# Nanobody design against a glutaredoxin domain-containing protein from Suillineae

The starting design was a 122-residue nanobody (VHH) modelled against a glutaredoxin domain-containing protein from Suillineae. All structures and binding effects here are model predictions, so experiments could show something different.

Target sequence: MDSKQIQEFVDNSLKDNGLVVFIRTSPSCYFCQQALRFLRQYPELHGKSIDLSETGEQQAIISYLGSLPGSAPTFPRVFANKELIGGYSDLESLGVSGIKAIIQKV

Starting nanobody: QVQLQESGGGLVQAGGSLRLSCAASGTIFNVLIMGWYRQAPGKERELVAGILKDESPLYADSVKGRFTISRDNAKNTVYLQMNSLKPEDTAVYYCAVLFGPRRGLPRGEAYWGQGTQVTVSS

Co-folded model of the target and the binder:
Amino acid sequence: MDSKQIQEFVDNSLKDNGLVVFIRTSPSCYFCQQALRFLRQYPELHGKSIDLSETGEQQAIISYLGSLPGSAPTFPRVFANKELIGGYSDLESLGVSGIKAIIQKV
Amino acid sequence: QVQLQESGGGLVQAGGSLRLSCAASGTIFNVLIMGWYRQAPGKERELVAGILKDESPLYADSVKGRFTISRDNAKNTVYLQMNSLKPEDTAVYYCAVLFGPRRGLPRGEAYWGQGTQVTVSS
Repeated sequence: MDSKQIQEFVDNSLKDNGLVVFIRTSPSCYFCQQALRFLRQYPELHGKSIDLSETGEQQAIISYLGSLPGSAPTFPRVFANKELIGGYSDLESLGVSGIKAIIQKV
Repeated sequence: QVQLQESGGGLVQAGGSLRLSCAASGTIFNVLIMGWYRQAPGKERELVAGILKDESPLYADSVKGRFTISRDNAKNTVYLQMNSLKPEDTAVYYCAVLFGPRRGLPRGEAYWGQGTQVTVSS
């Protein structure tokens, strides 16, 4: 995929889903597993996980995510209502109630 | 680095009103949410209201139309006007500042006040 296709992939994922978690499983990522557990525990959030290790475009997507304002090259990377909210520690701090409210914000 | 001081809690009858204040000391830039969570005994802490980075307000469904959040940027203070209070609003209310990830700090940070008790009697 070229850089425009990478941007469109990410942007469409954020457009189509209220809660998106970018993860990687190669190399292993402890907090990615914790984020996945969070999504399984709260299916009412309808969170979408995207495993960059399965895309074949891991480096390109990492580069694009790292270019976003306020972003850092860490995983997991969590977006709610198209906004970067952080990683696993931020899911934990916001809690289900905070995440629901952000997703439902008009 | 950030200290939060809540005030304005207390005992009120159902249908009454209270106004909570939270003054923040320290630097408050690039916050994800500044606002209020509450925790009733035996329950998880839950969001009540917050102001997002773009200054738009955010409310839990259970308080929409009854509570109003506002901020005075000159005083680094957030306010929660609570109207039409119900017994189920009884909880400890915590001021919260949640920072998102930043350059040099790839994890967000959360700061919590000590809490203020709100009790709504029948």

Residues are numbered sequentially along each chain, without an antibody numbering scheme.

The nanobody gathered hydrophobic side chains around the target's helical L94: L32 and I33 from CDR1, Y37 from the framework and L98 from CDR3. Binder Y37 also hydrogen-bonded to the backbone of that leucine, and the backbone of binder L47 to target S97. In CDR2, L52 and L58 rested against target K105, with which D54 formed a salt bridge. In CDR3, P101 lay along the target's L84–G86 strand, P106 met target A72, and the G108 backbone hydrogen-bonded to target D90.

## 1. L32M, L58Y and R107S

With L32M in CDR1, L58Y in CDR2 and R107S in CDR3, the nanobody was predicted to bind far more weakly than the starting design. Binder L32 had rested on target I85 and L94, and L58 on target A101 and K105, while R107 only grazed target S89. The variant could not be placed reliably, so there were no new contacts to show which mutation was responsible.

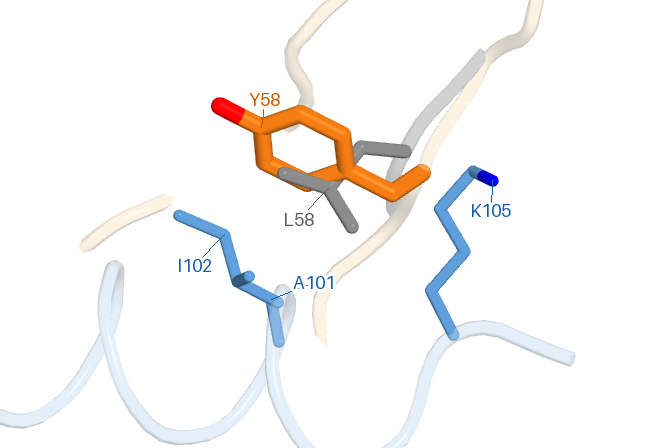
L58Y laid onto the earlier pose, with the old side chain gray, the new one orange and target A101, I102 and K105 blue. Throughout, dashed lines are the polar contacts of just the one model drawn; some don't hold up in repeat predictions, and the text doesn't count them.

## 2. F99W

F99W in CDR3 left predicted affinity essentially unchanged. Both phenylalanine and tryptophan only brushed target D90, so the larger ring apparently found no extra surface to cover.

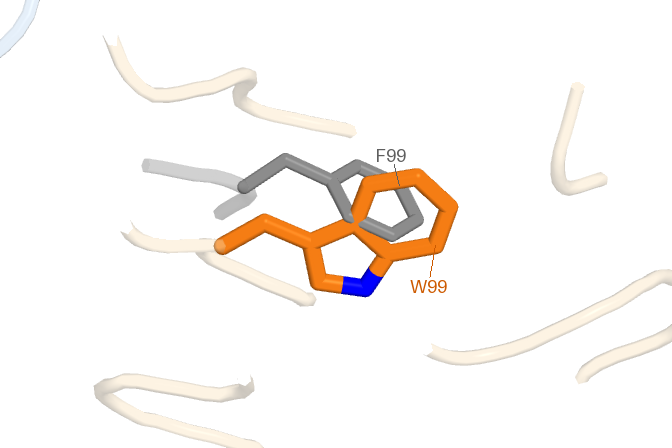
F99W, with no target residue close enough to be drawn.

## 3. E109R

After the CDR3 charge reversal E109R, the modelled interaction was about as strong as before. An arginine might have paired with the acidic target D90, but like the glutamate it stayed at the fringe of that residue. Elsewhere, binder L58 lost contact with target K105. The starting design remained the best so far.

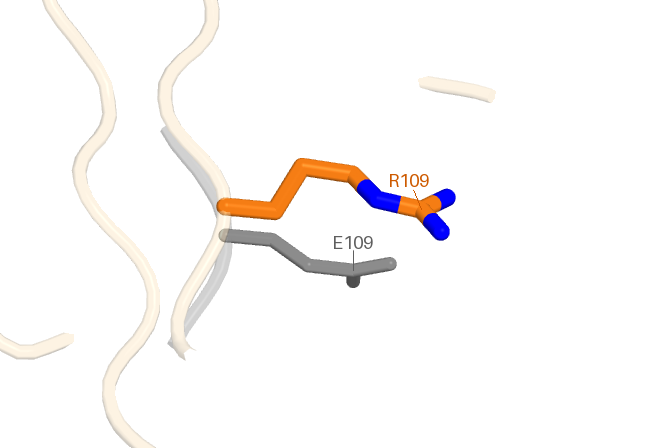
E109R, with no target residue within drawing range.

## 4. F99W, P101Y and R102V

Combining F99W, P101Y and R102V in CDR3 lowered predicted affinity. Binder P101 had covered target L84, I85 and G86; the tyrosine kept G86 and reached A72 but left the hydrophobic strand residues. V102 gave up the arginine's faint contact with target G70, and the binder's G108 lost its hydrogen bond to target D90. Since F99W alone had been neutral, the other mutations were the likelier cause, perhaps through a reshaped loop.

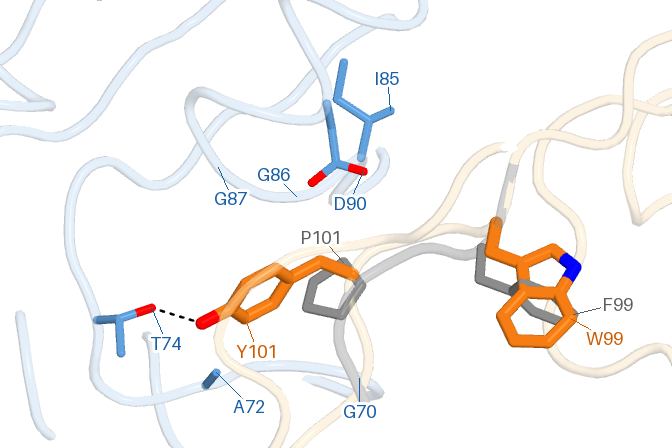
P101Y and F99W near target A72, I85, G86 and D90.

## 5. R107Q and G108A

The modelled interaction got weaker with R107Q and G108A in CDR3. Glutamine lost the arginine's slight contact with target S89. Alanine rested against target D90, but the backbone hydrogen bond made by glycine was gone. Glycine allows backbone angles that other residues disfavor, which may have mattered here, although the two mutations were not separated.

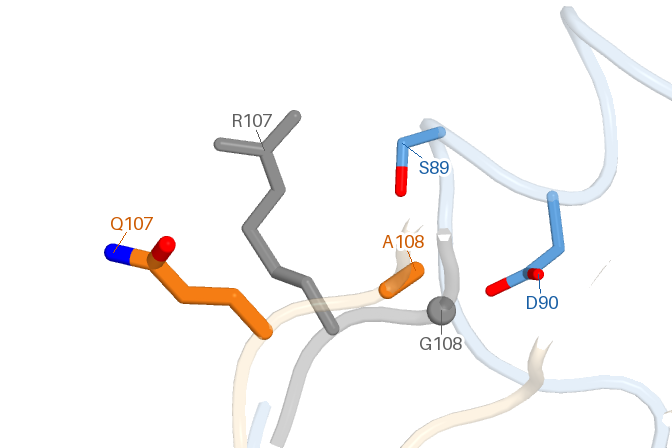
G108A and R107Q beside target S89 and D90.

## 6. P106I and G108D

A variant carrying P106I and G108D in CDR3 had much lower predicted affinity. No dependable pose emerged. The mutations removed the proline that met target A72 and put a carboxylate at the position that had bonded to target D90. Charge repulsion and an altered loop shape were both plausible causes.

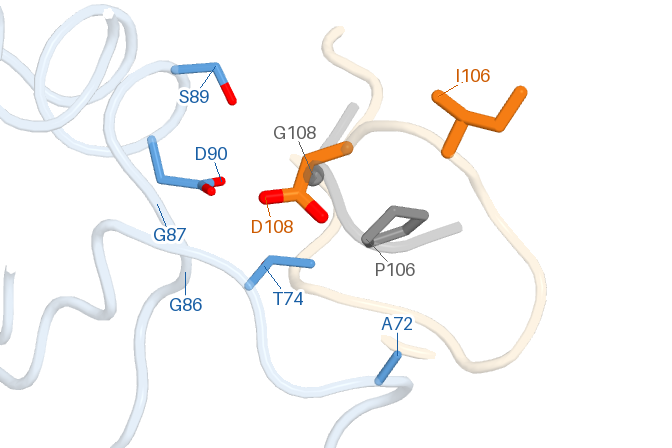
G108D and P106I with target A72, T74, S89 and D90.

## 7. L58I, G100D and P106Y

L58I in CDR2, together with G100D and P106Y in CDR3, made the modelled interaction far weaker. The binding arrangement became too uncertain to read. Binder G100 had made no lasting target contact, but replacing it and P106 changed two residues likely to govern how CDR3 bends.

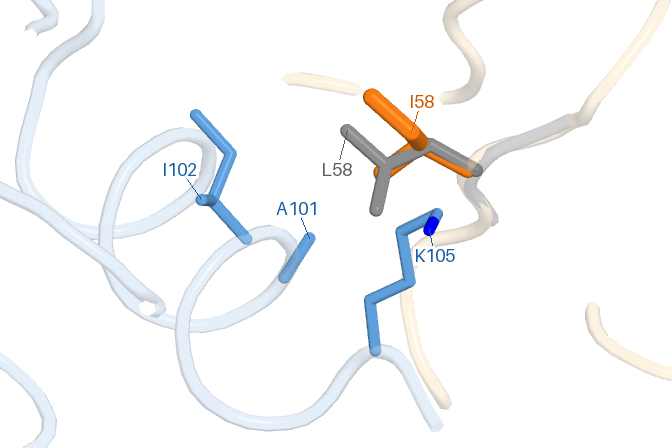
L58I superimposed on the earlier pose, near target A101, I102 and K105.

## 8. L58I

On its own, L58I made little difference to predicted affinity. Isoleucine kept the contact with target A101 and dropped the one with K105, while binder framework R45 gained a hydrogen bond to the backbone of target S93. This pointed to the CDR3 mutations as the likely problem in variant 7.

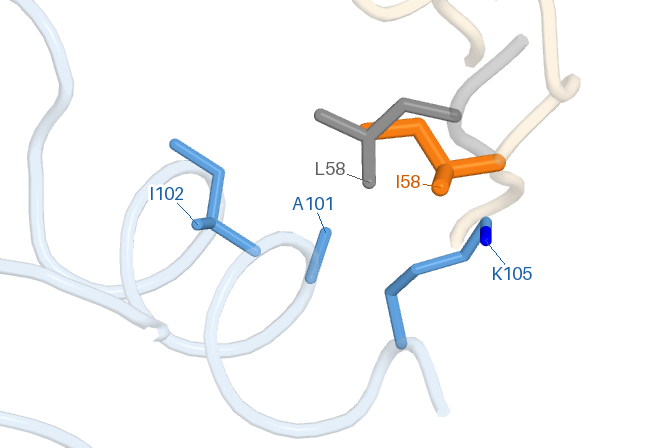
L58I alongside target A101, I102 and K105.

## 9. I33R

The single CDR1 mutation I33R was predicted to make the nanobody bind much more weakly. Isoleucine had nestled against target L94 and I102, and with arginine the complex had no trustworthy pose. A long, charged side chain probably could not be accommodated on this hydrophobic patch, where it would lose water without finding an acidic partner.

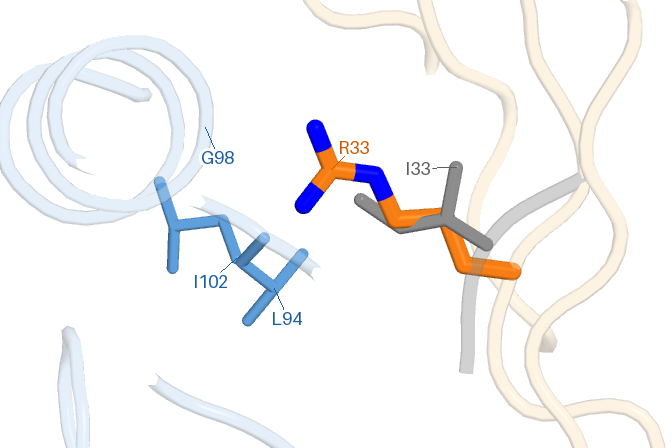
I33R overlaid on the earlier pose, with target L94, G98 and I102.

## 10. L32F

Predicted affinity held roughly level with L32F in CDR1. Phenylalanine retained the leucine's contacts with target I85 and L94 and extended to E83 and I102. The site evidently had room for a ring, but the contacts did not explain why wider coverage brought no gain. The starting design was still the best so far.

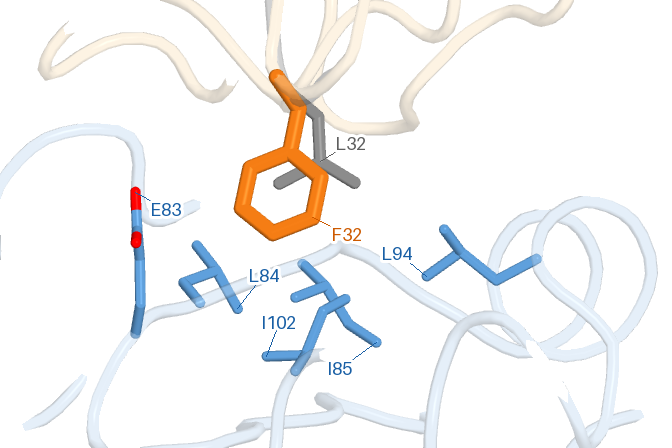
L32F among target E83, L84, I85, L94 and I102.

## 11. I33L and L98F

With I33L in CDR1 and L98F in CDR3, the nanobody was predicted to bind far more tightly. Binder F98 lay against target S93 and L94, as leucine had, while L33 only skimmed target L94 and G98 and no longer reached I102. The backbone of binder P106 gained a hydrogen bond to target R77, and binder L58 lost contact with target K105.

The broad aromatic face may have fitted the helix better, with the neighboring leucine making room, but neither mutation was tested alone. Both were carried forward in the new best design so far.

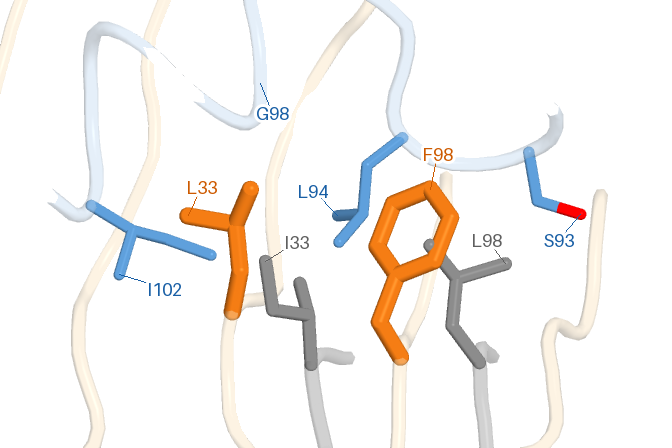
L98F and I33L against target S93, L94, G98 and I102.

## 12. P101M and R107N

Adding P101M and R107N in CDR3 sharply reduced predicted affinity. Methionine formed a backbone-to-backbone hydrogen bond with target I85 and still touched G86, but lost the proline's packing against L84 and I85. Asparagine retained only part of the arginine's light contact, at target S89 and D90.

The pose also moved, separating binder L32 from target E83 and binder P106 from target T74, and breaking the salt bridge from binder D54 to target K105. The new hydrogen bond apparently could not compensate.

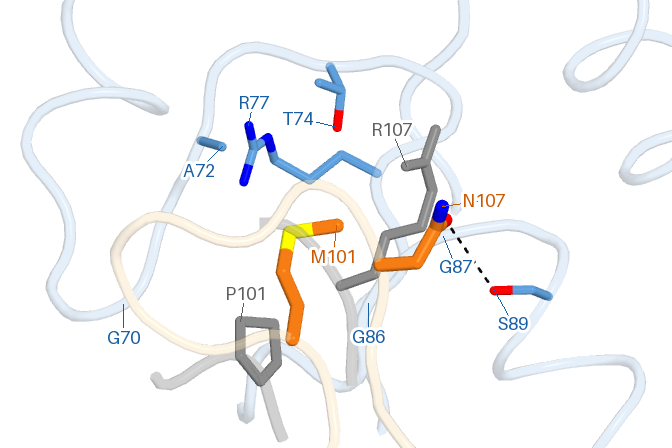
P101M and R107N near target T74, R77, G86 and S89.

## 13. L58S

L58S in CDR2 raised predicted affinity. Leucine had pressed against target A101, whereas serine made only light contact with A101 and V106. Binder L52 switched from target K105 to A101. The bonds from binder D54 to target K105 and from binder P106 to target R77 both disappeared, so neither seemed essential.

With isoleucine neutral earlier and serine favorable here, a smaller side chain may have let CDR2 settle better against the helix. L58S joined I33L and L98F in the best design so far.

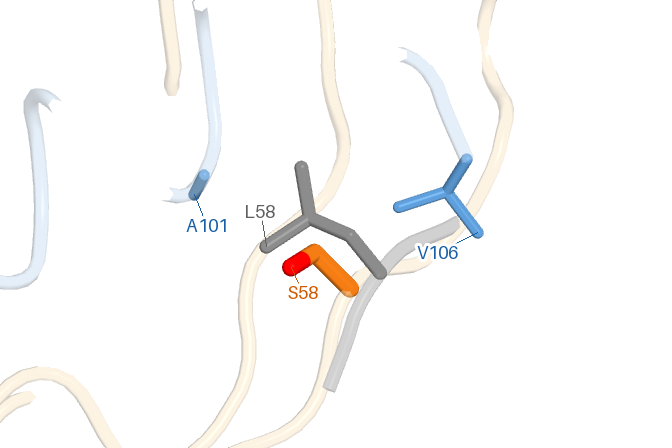
L58S next to target A101 and V106.

## 14. S56R, P57L and G100P

The modelled interaction grew stronger with S56R and P57L in CDR2 and G100P in CDR3. Binder S56 had merely grazed target V106. Arginine packed against it and hydrogen-bonded to the backbones of target A101, I102 and Q104. Backbone carbonyls are left exposed where a helix ends, and they suit arginine's hydrogen-bond donors.

Binder L57 lost the proline's faint contact with target V106, and P100 stayed marginal beside target L84. R56 offered the clearest explanation, though the prolines removed and added could also have changed loop shape. All three mutations were carried forward.

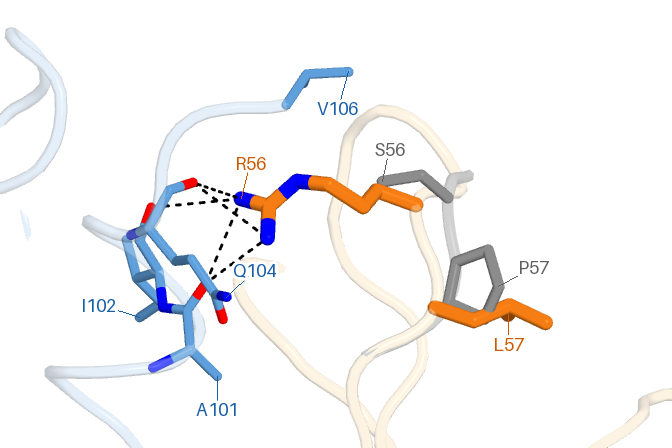
S56R and P57L with target A101, I102, Q104 and V106.

## 15. P100F and G108F

Predicted affinity fell steeply when P100F and G108F were introduced into CDR3. Binder F100 remained peripheral to target L84, while F108 met target I85 and lost glycine's hydrogen bond to D90. Binder L32 gained contact with target I102, but binder P101 came away from target L84 and I85, and binder L33 from target L94. The bulky rings seemed to disrupt more packing than they supplied.

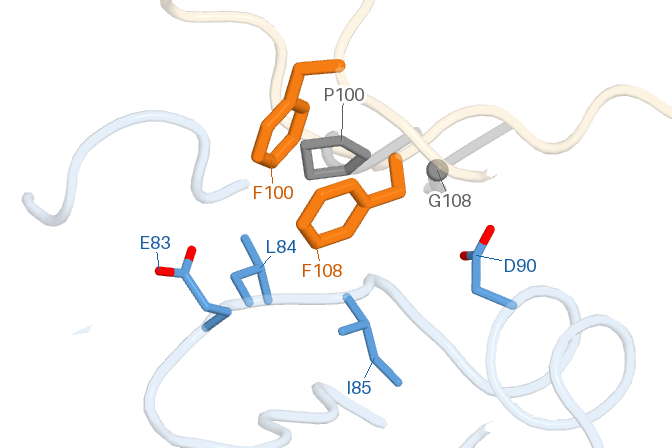
G108F and P100F near target E83, L84, I85 and D90.

## 16. L33I and K53N

Reverting CDR1 with L33I while adding K53N in CDR2 left the modelled interaction about level with the best design so far. Isoleucine extended the leucine's contact with target L94 to G98 and I102. Asparagine lost the salt bridge that lysine had formed with target E83, and binder L52 left target A101. A gain and a loss may have cancelled, or both mutations may have mattered little. Neither was kept.

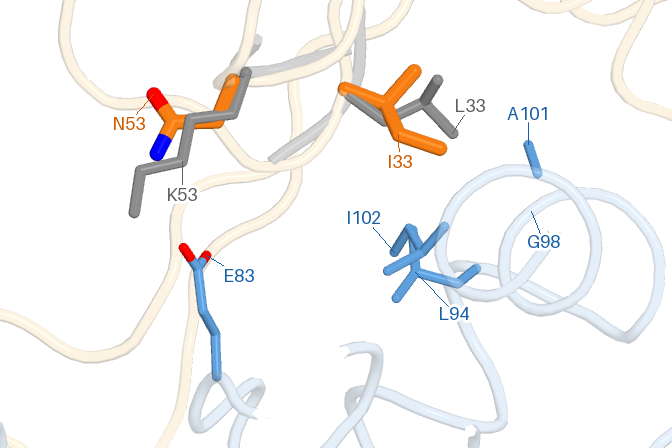
L33I and K53N with target E83, L94, G98, A101 and I102.

## The final design

Variant 14 was the best overall, carrying I33L, S56R, P57L, L58S, L98F and G100P. It was predicted to bind far more tightly than the starting design, and its interface was modelled with confidence.

Final nanobody: QVQLQESGGGLVQAGGSLRLSCAASGTIFNVLLMGWYRQAPGKERELVAGILKDERLSYADSVKGRFTISRDNAKNTVYLQMNSLKPEDTAVYYCAVFFPPRRGLPRGEAYWGQGTQVTVSS

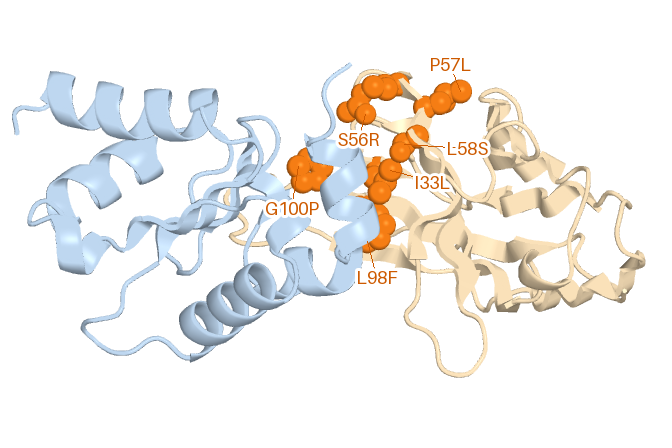
The whole final complex, with the target pale blue, the binder pale orange and side chains that differ from the start as orange spheres.

## What this target wants from a binder

The predictions favored hydrophobic cover around target I85 and L94: leucine or phenylalanine at binder position 32, leucine or isoleucine at 33, and phenylalanine at 98, which arrived together with L33. Framework Y37 and L47, never varied, supplied hydrogen bonds to target L94 and S97.

Near target A101–V106, they favored a small serine at binder position 58 and, as part of a combined change, an arginine at 56 that reached backbone carbonyls. Binder L52 packed against target A101 and I102, and binder K53 paired with target E83, though that salt bridge was not shown to be necessary.

In CDR3, the predictions favored keeping P101 on the target's L84–G86 strand, P106 by target T74 and G108 bonded to target D90. Every variant replacing one of these had lower predicted affinity, although each also carried other mutations. The clearest thing to avoid was arginine at binder position 33, facing the hydrophobic patch. Extra bulk at binder positions 32 and 99, or a reversed charge at 109, brought no predicted benefit.